The target is holo-[acyl-carrier-protein] synthase.

Target sequence: MIGEMGIGIDIIDVTRFAKIPYAEKKDFYKKIFLPSEIKYCLKYKNPYERFAGKFAIKEAVQKSINESISPLKIAVSHSHSKPQVRLLDKKKTDYLFIASISHDKKLAVAVVIAEKILKNVRK

Starting minibinder sequence: MSIVKIFKLANAPYYSPAIKRAAKEAYKSLKEQGVDAEKFDEIVDKSVKVDDEEAKALLVVLIELFEQ

Here is the predicted structure of the unmutated complex.
């Protein structure tokens, strides 16, 4: 199996989310984040840092594969303190992602590497 | 794409302390997940596009870190 590779980088000002509080702009958040992601972020004392991080990852994912995919089709979770990325579009499930997220005061920075896994399409 | 070419595309923002710290954290995380210098070179050579100036700056620092 040989796949194409790509990299996506996104940098987000966390205050952009802090200026549009979830309680006042629920419809905005529901267009970007899954219900489980919203629930997860709201558990933290600084939920907007977490929202910005997940958004940065979703943007970096799109850039890494050079495709415009709805942010609601990109699931971001955490395992062993690292972000995990899964595409929910059944047509696009042939990607392997390596993701990094860091926070520095008011910035959330995501770096995503994508590798397309070519499963026996010719068979 | 050579490091000189990428350096010319990424101007002043690449020198930001915040961007430099973020690149170091990303470098460490990527290495922990099995990305070495050879693999990173291949990714950059085949990468699609980086059109944001801060993202370009971060990418340049990452390239420098993997090449050291």

All structures and binding outcomes described here are computed predictions, not experimental measurements.

## Mutant 1: I43T

The I43T mutation, in binder helix 3, is predicted to stabilize the complex. Threonine keeps the isoleucine's contacts with target M5, I7 and I113 and adds G6. Elsewhere, binder V35 reaches target I98, and binder L58 reaches target V109. The smaller side chain may let the binder settle closer to the target's strands. This mutant becomes the parent.

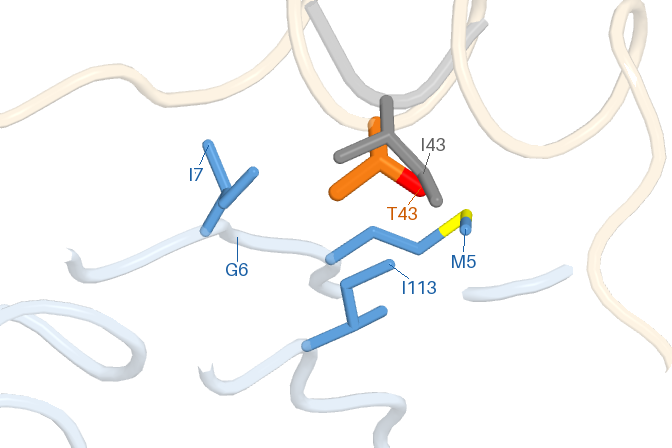
I43T, with the old side chain in gray, the new one in orange, and target M5, G6, I7 and I113 in blue. Only one of the repeated predictions is pictured each time, with dashes for its possible hydrogen bonds; only those that persist from model to model count as bonds in the text.

## Mutant 2: V35I

V35I, in a binder loop, is predicted to leave stability about the same. Both side chains rest against target I98 and I113, so the extra carbon finds no new partner, while binder E42 loses touch with target M5. The parent keeps valine.

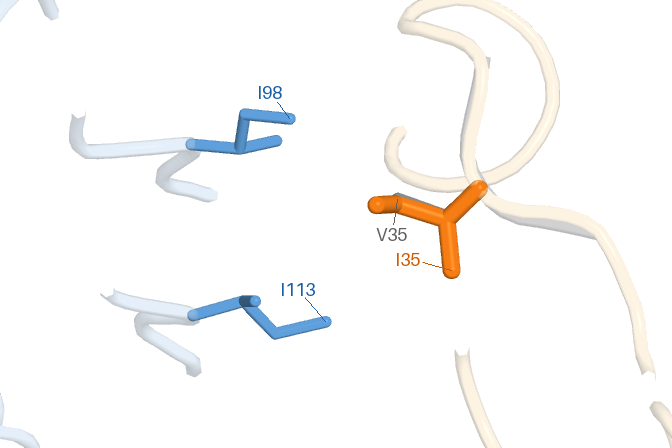
V35I beside target I98 and I113.

## Mutant 3: A26M and L30I

Together, A26M and L30I in helix 2 are predicted to destabilize the complex. Where alanine touches only target V111, methionine spreads across S100 to S102 and V109 to V111. Isoleucine keeps target I113 and adds V111. However, binder V35 loses target I98 and binder T43 loses target I113, suggesting that added bulk displaces neighboring packing. Neither mutation is tested alone, and neither is kept.

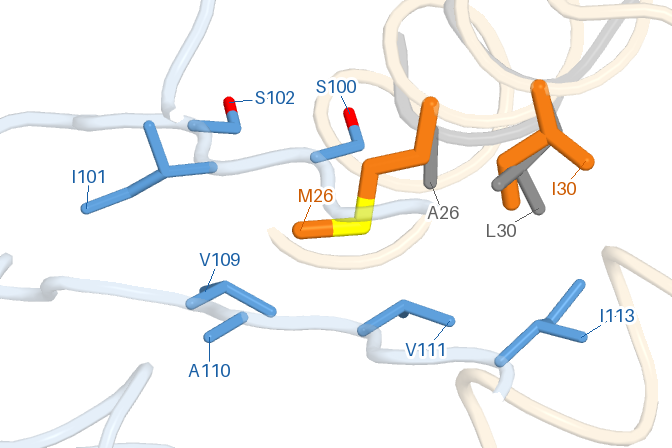
A26M and L30I with target S100 to S102, V109 to V111 and I113.

## Mutant 4: A22D

A22D, in helix 2, is predicted to destabilize the complex strongly. Aspartate lies against target V109, as alanine does, and binder E42 loses target M5. The likely cost is stripping water from a carboxylate at a hydrophobic site that offers no compensating charge. The parent is unchanged.

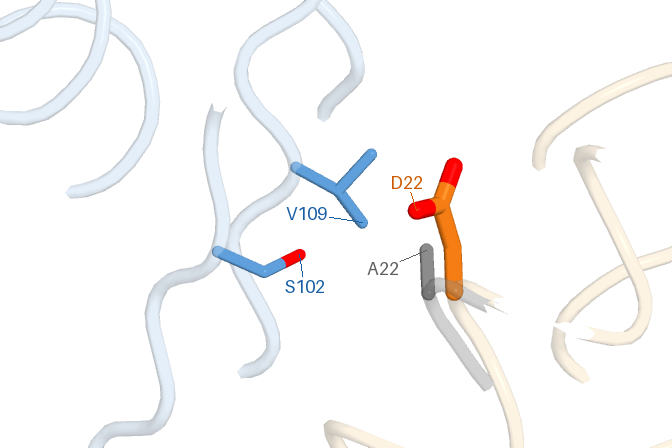
A22D near target S102 and V109.

## Mutant 5: A22L and A55E

Combining A22L in helix 2 with A55E in helix 4 is predicted to stabilize the complex. Leucine extends the packing from target V109 to S102, H103 and L107, and its backbone hydrogen-bonds to S102. Glutamate keeps the contact with target I9, adds D10 and I11, hydrogen-bonds to the I11 backbone and forms a salt bridge with K63, although it lies near the like charge of D10.

Binder K49 also gains backbone hydrogen bonds with target I7 and I9, while some packing on target V111 and I113 is lost. Better hydrophobic filling and new polar anchoring could both contribute, but their shares cannot be separated. Both mutations join I43T in the new parent.

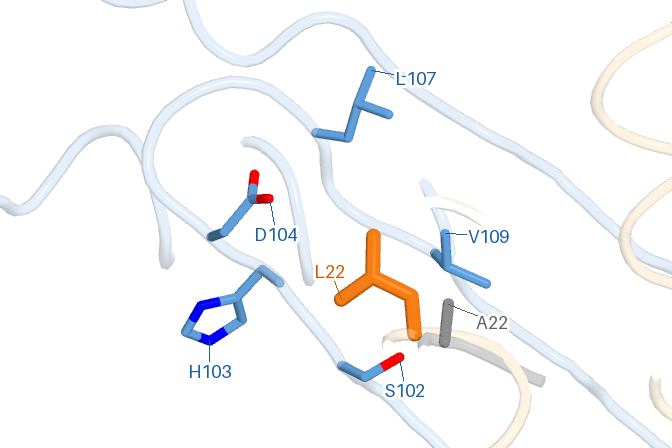
A22L among target S102, H103, D104, L107 and V109.

## Mutant 6: L58H

In helix 4, L58H is predicted to destabilize the complex severely. Leucine sits against target I9, I11 and V109, whereas histidine exchanges V109 for D10. Binder E42 also loses target M5. A polar imidazole probably suits this aliphatic patch poorly, and the mutation is discarded.

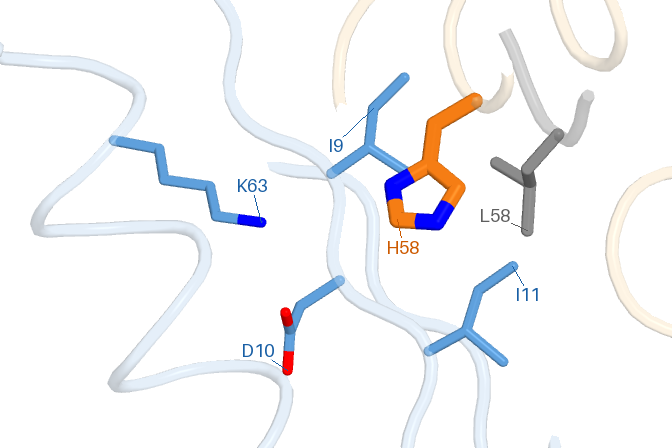
L58H, with the old binder laid onto the new pose, near target I9, D10, I11 and K63.

## Mutant 7: K46Q

Predicted stability is essentially unchanged by K46Q in helix 3. Glutamine preserves the lysine's packing against target M5 and adds a hydrogen bond to its backbone. That bond may do little more than replace one with water. The parent retains lysine.

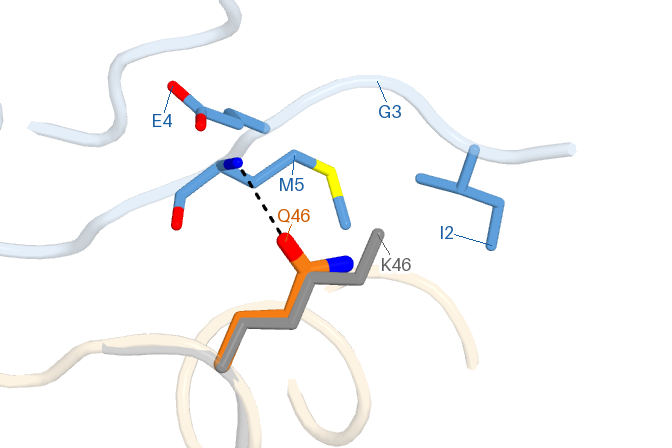
K46Q beside target I2, G3, E4 and M5.

## Mutant 8: D36T

The loop mutation D36T is predicted to be roughly neutral. Neither residue makes lasting contact with the target, which is consistent with the lack of effect, although binder L30 gains target V111. The mutation is not carried forward.

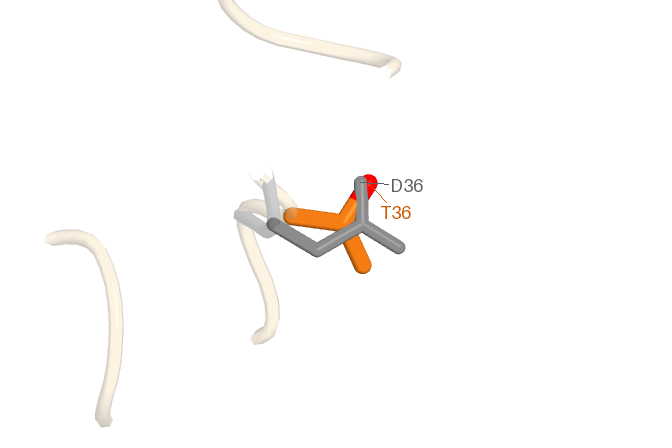
D36T, with no target residue close enough to be drawn.

## Mutant 9: E55D

E55D is predicted to destabilize the complex strongly. Aspartate keeps the salt bridge with target K63 and remains near D10, but loses the packing on I9, D10 and I11 and the hydrogen bond to I11. The backbone bonds from binder S47 and K49 to the target strand also disappear. Charge alone appears insufficient without the reach of glutamate, which stays in the parent.

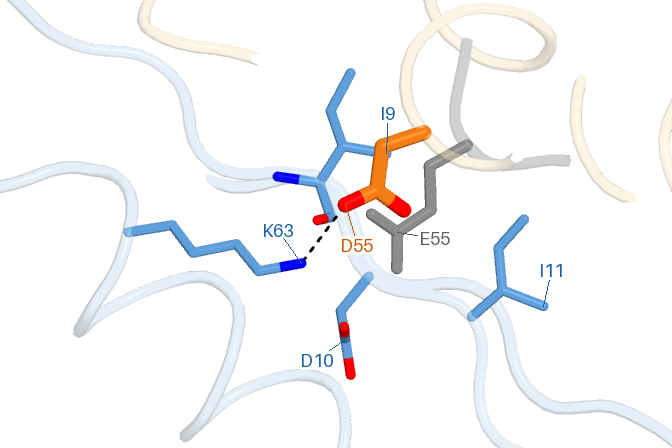
E55D with target I9, D10, I11 and K63.

## Mutant 10: E25M and L30F

The helix 2 pair E25M and L30F is predicted to destabilize the complex. Methionine touches target S102, as glutamate does. Phenylalanine extends from target S100 to I98, A99, V111 and I113, but binder L22 loses its backbone hydrogen bond to target S102. The ring may shift the helix, though the effect cannot be assigned to either mutation. Both are dropped.

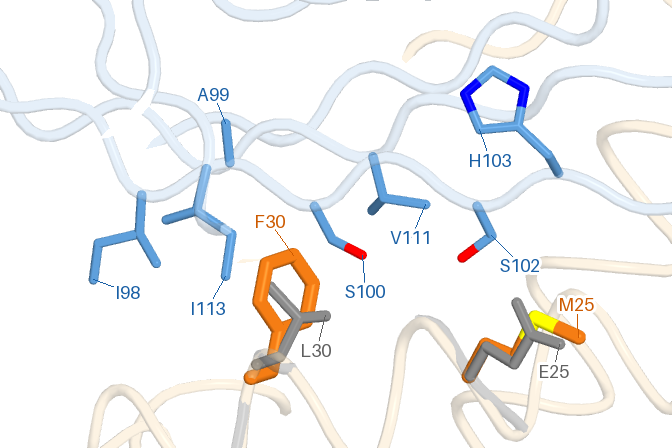
E25M and L30F with target I98 to S100, S102, H103, V111 and I113.

## Mutant 11: K46Q and L58H

K46Q with L58H is predicted to destabilize the complex greatly. No reliable bound arrangement emerges, so the fate of the parent's contacts with target M5, I9, I11 and V109 is unknown. Given the single mutants, histidine is the probable cause, and glutamine does not rescue it. The parent stands.

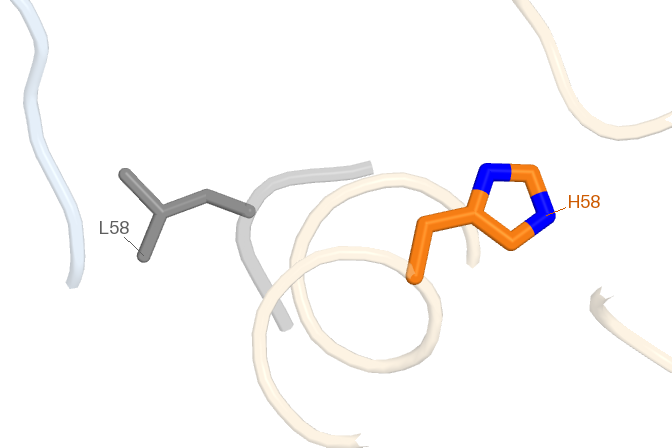
L58H, with the old binder laid onto the new pose and no target residue close enough to be drawn.

## Mutant 12: E55Y

E55Y is predicted to destabilize the complex markedly and is not kept. Tyrosine touches only target I9, giving up the hydrogen bond to I11 and the salt bridge with K63. Binder S47 and K49 lose their backbone pairing with target I7, although S47 forms a different hydrogen bond there. A bulky neutral ring seems unable to reproduce the glutamate's polar anchoring.

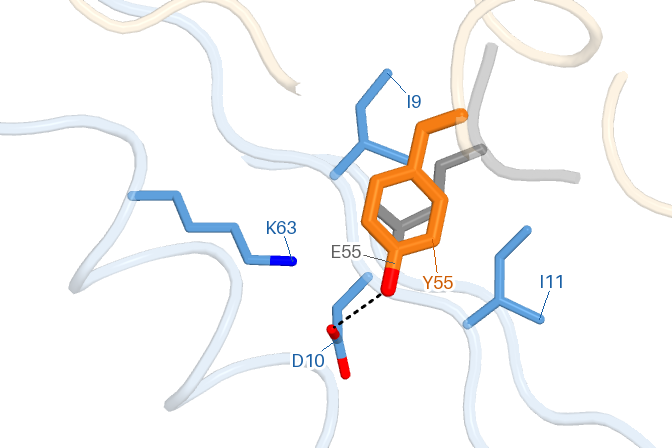
E55Y near target I9, D10, I11 and K63.

## Mutant 13: F40Y

F40Y, in helix 3, is predicted to destabilize the complex strongly. Both rings lie against target I7, and the contacts do not explain the difference. One possibility is that the added hydroxyl is buried without a hydrogen-bonding partner. Phenylalanine is retained.

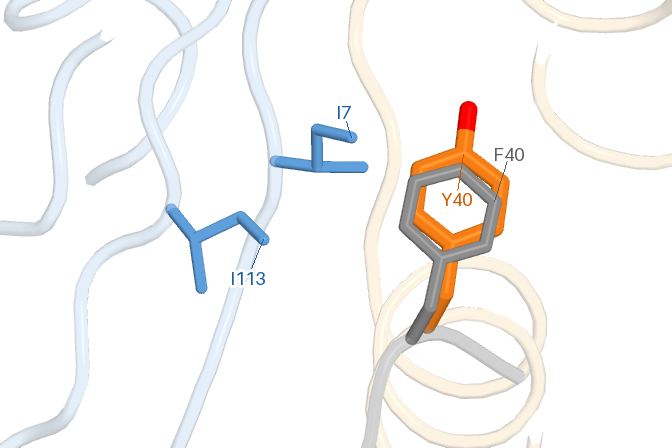
F40Y beside target I7 and I113.

## Mutant 14: K46S

K46S is predicted to neither stabilize nor destabilize the complex appreciably. Serine trades packing against target M5 for a hydrogen bond to its backbone. Binder T43 regains target I113, while binder E42 loses target M5. The position appears tolerant, and the parent is unchanged.

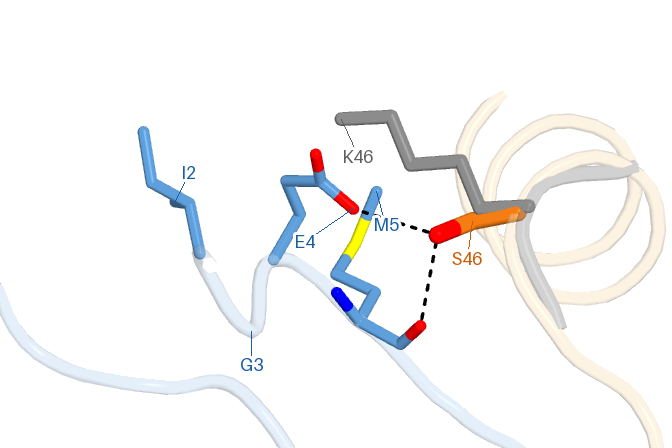
K46S with target I2, G3, E4 and M5.

## Mutant 15: E55S and L58F

Introduced together in helix 4, E55S and L58F are predicted to destabilize the complex. Serine only grazes target I9 and I11 and lacks the glutamate's polar bonds, while phenylalanine keeps target I9 and V109 and swaps I11 for V111. Binder K49 loses its backbone bonds to target I7 and I9. Earlier results point toward the loss of glutamate, but neither mutation is isolated here. Neither is adopted.

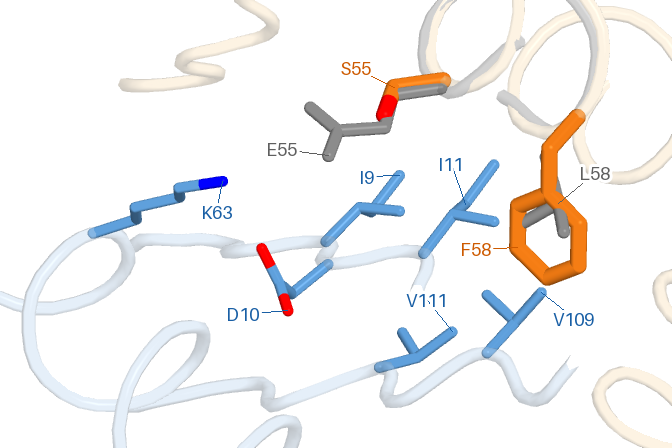
E55S and L58F with target I9, D10, I11, K63, V109 and V111.

## Mutant 16: E55R

The charge reversal E55R is predicted to destabilize the complex severely. Arginine forms a salt bridge with target D10 and keeps the hydrogen bond to I11, but it loses I9 and brings positive charge near K63. Backbone pairing between binder S47 and target I7 is also lost. Pairing with D10 apparently cannot offset these changes, so glutamate remains.

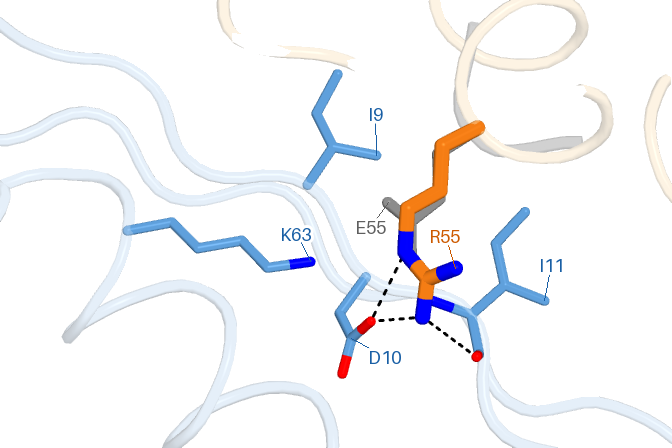
E55R beside target I9, D10, I11 and K63.

## Mutant 17: E55V

E55V is predicted to destabilize the complex strongly. Of the glutamate's partners, valine retains only target I9, and binder S47 and K49 again lose backbone bonds to target I7. A short nonpolar side chain presumably cannot secure helix 4 to target I11 and K63. The mutation is rejected.

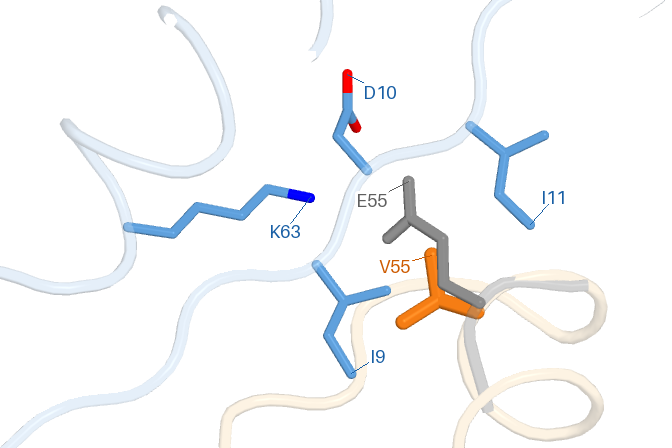
E55V with target I9, D10, I11 and K63.

## Mutant 18: F40W

With F40W, the complex is predicted to be about as stable as with the parent. Tryptophan keeps the contact with target I7, which binder V44 now also touches, and binder L30 gains target V111. Tolerance of this larger ring suggests that the tyrosine penalty comes from its hydroxyl rather than its size. F40W is not carried forward.

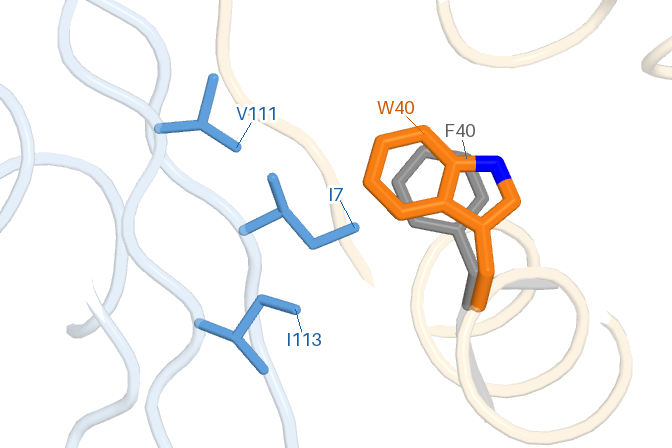
F40W near target I7, V111 and I113.

## Mutant 19: F40L and L58F

F40L combined with L58F leaves predicted stability about the same. Leucine only brushes target I7, while phenylalanine at position 58 again trades target I11 for V111. Binder E54 picks up contact with target I11. Both hydrophobic replacements may be tolerated, or their effects may cancel. The parent is retained.

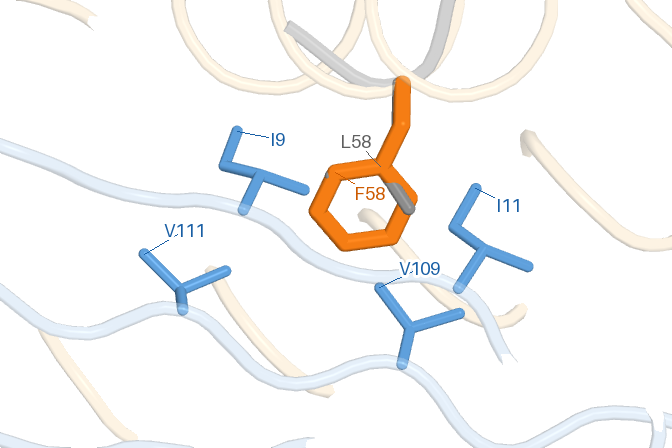
L58F among target I9, I11, V109 and V111.

## Final design

The best design is mutant 5, which carries A22L, I43T and A55E. It is predicted to form a much more stable complex than the starting binder, and its interface is modelled with confidence.

Final sequence: MSIVKIFKLANAPYYSPAIKRLAKEAYKSLKEQGVDAEKFDETVDKSVKVDDEEEKALLVVLIELFEQ

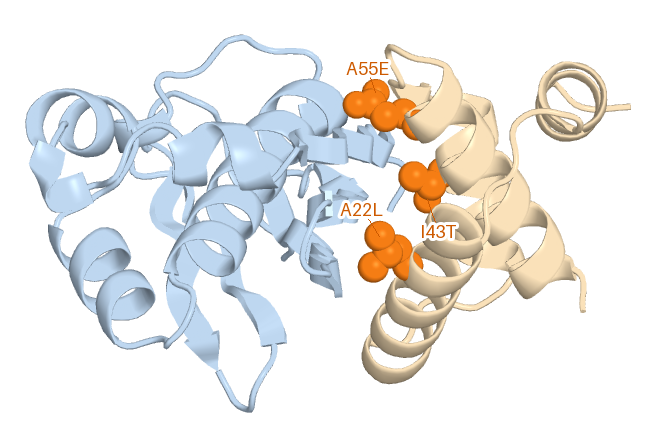
The final complex, with the target in pale blue, the binder in pale orange, and the side chains introduced by A22L, I43T and A55E as orange spheres.

## What the predictions favor

The predictions favor a binder that covers the hydrophobic face of the target's strands and pairs with an exposed strand edge. Binder F40, V48, V50, L58, L59 and L62 cover target I7, I9, I11, V109 and V111, while the backbones of binder S47 and K49 bond to the strand carrying target I7 and I9. Salt bridges link binder R21, E32, K39 and D51 to target D104, K82, E115 and K63, respectively, although no mutant tests them.

Binder position 55 favors glutamate, which combines the length to reach the target I11 backbone with a charge complementary to target K63. Aspartate, tyrosine, arginine and valine are all strongly disfavored, and each also disturbs the strand pairing. Position 22 favors a nonpolar side chain, with leucine in the best design, and position 43 favors threonine over isoleucine. Position 40 accepts phenylalanine or tryptophan, and position 58 suits leucine and possibly phenylalanine. Positions 35, 36 and 46 are insensitive to the changes tried.

The models argue against placing charged or polar groups at the hydrophobic sites, as in A22D, F40Y and L58H. They also disfavor the paired mutations that add bulk around binder positions 26 and 30, where touching more target residues comes with lower predicted stability.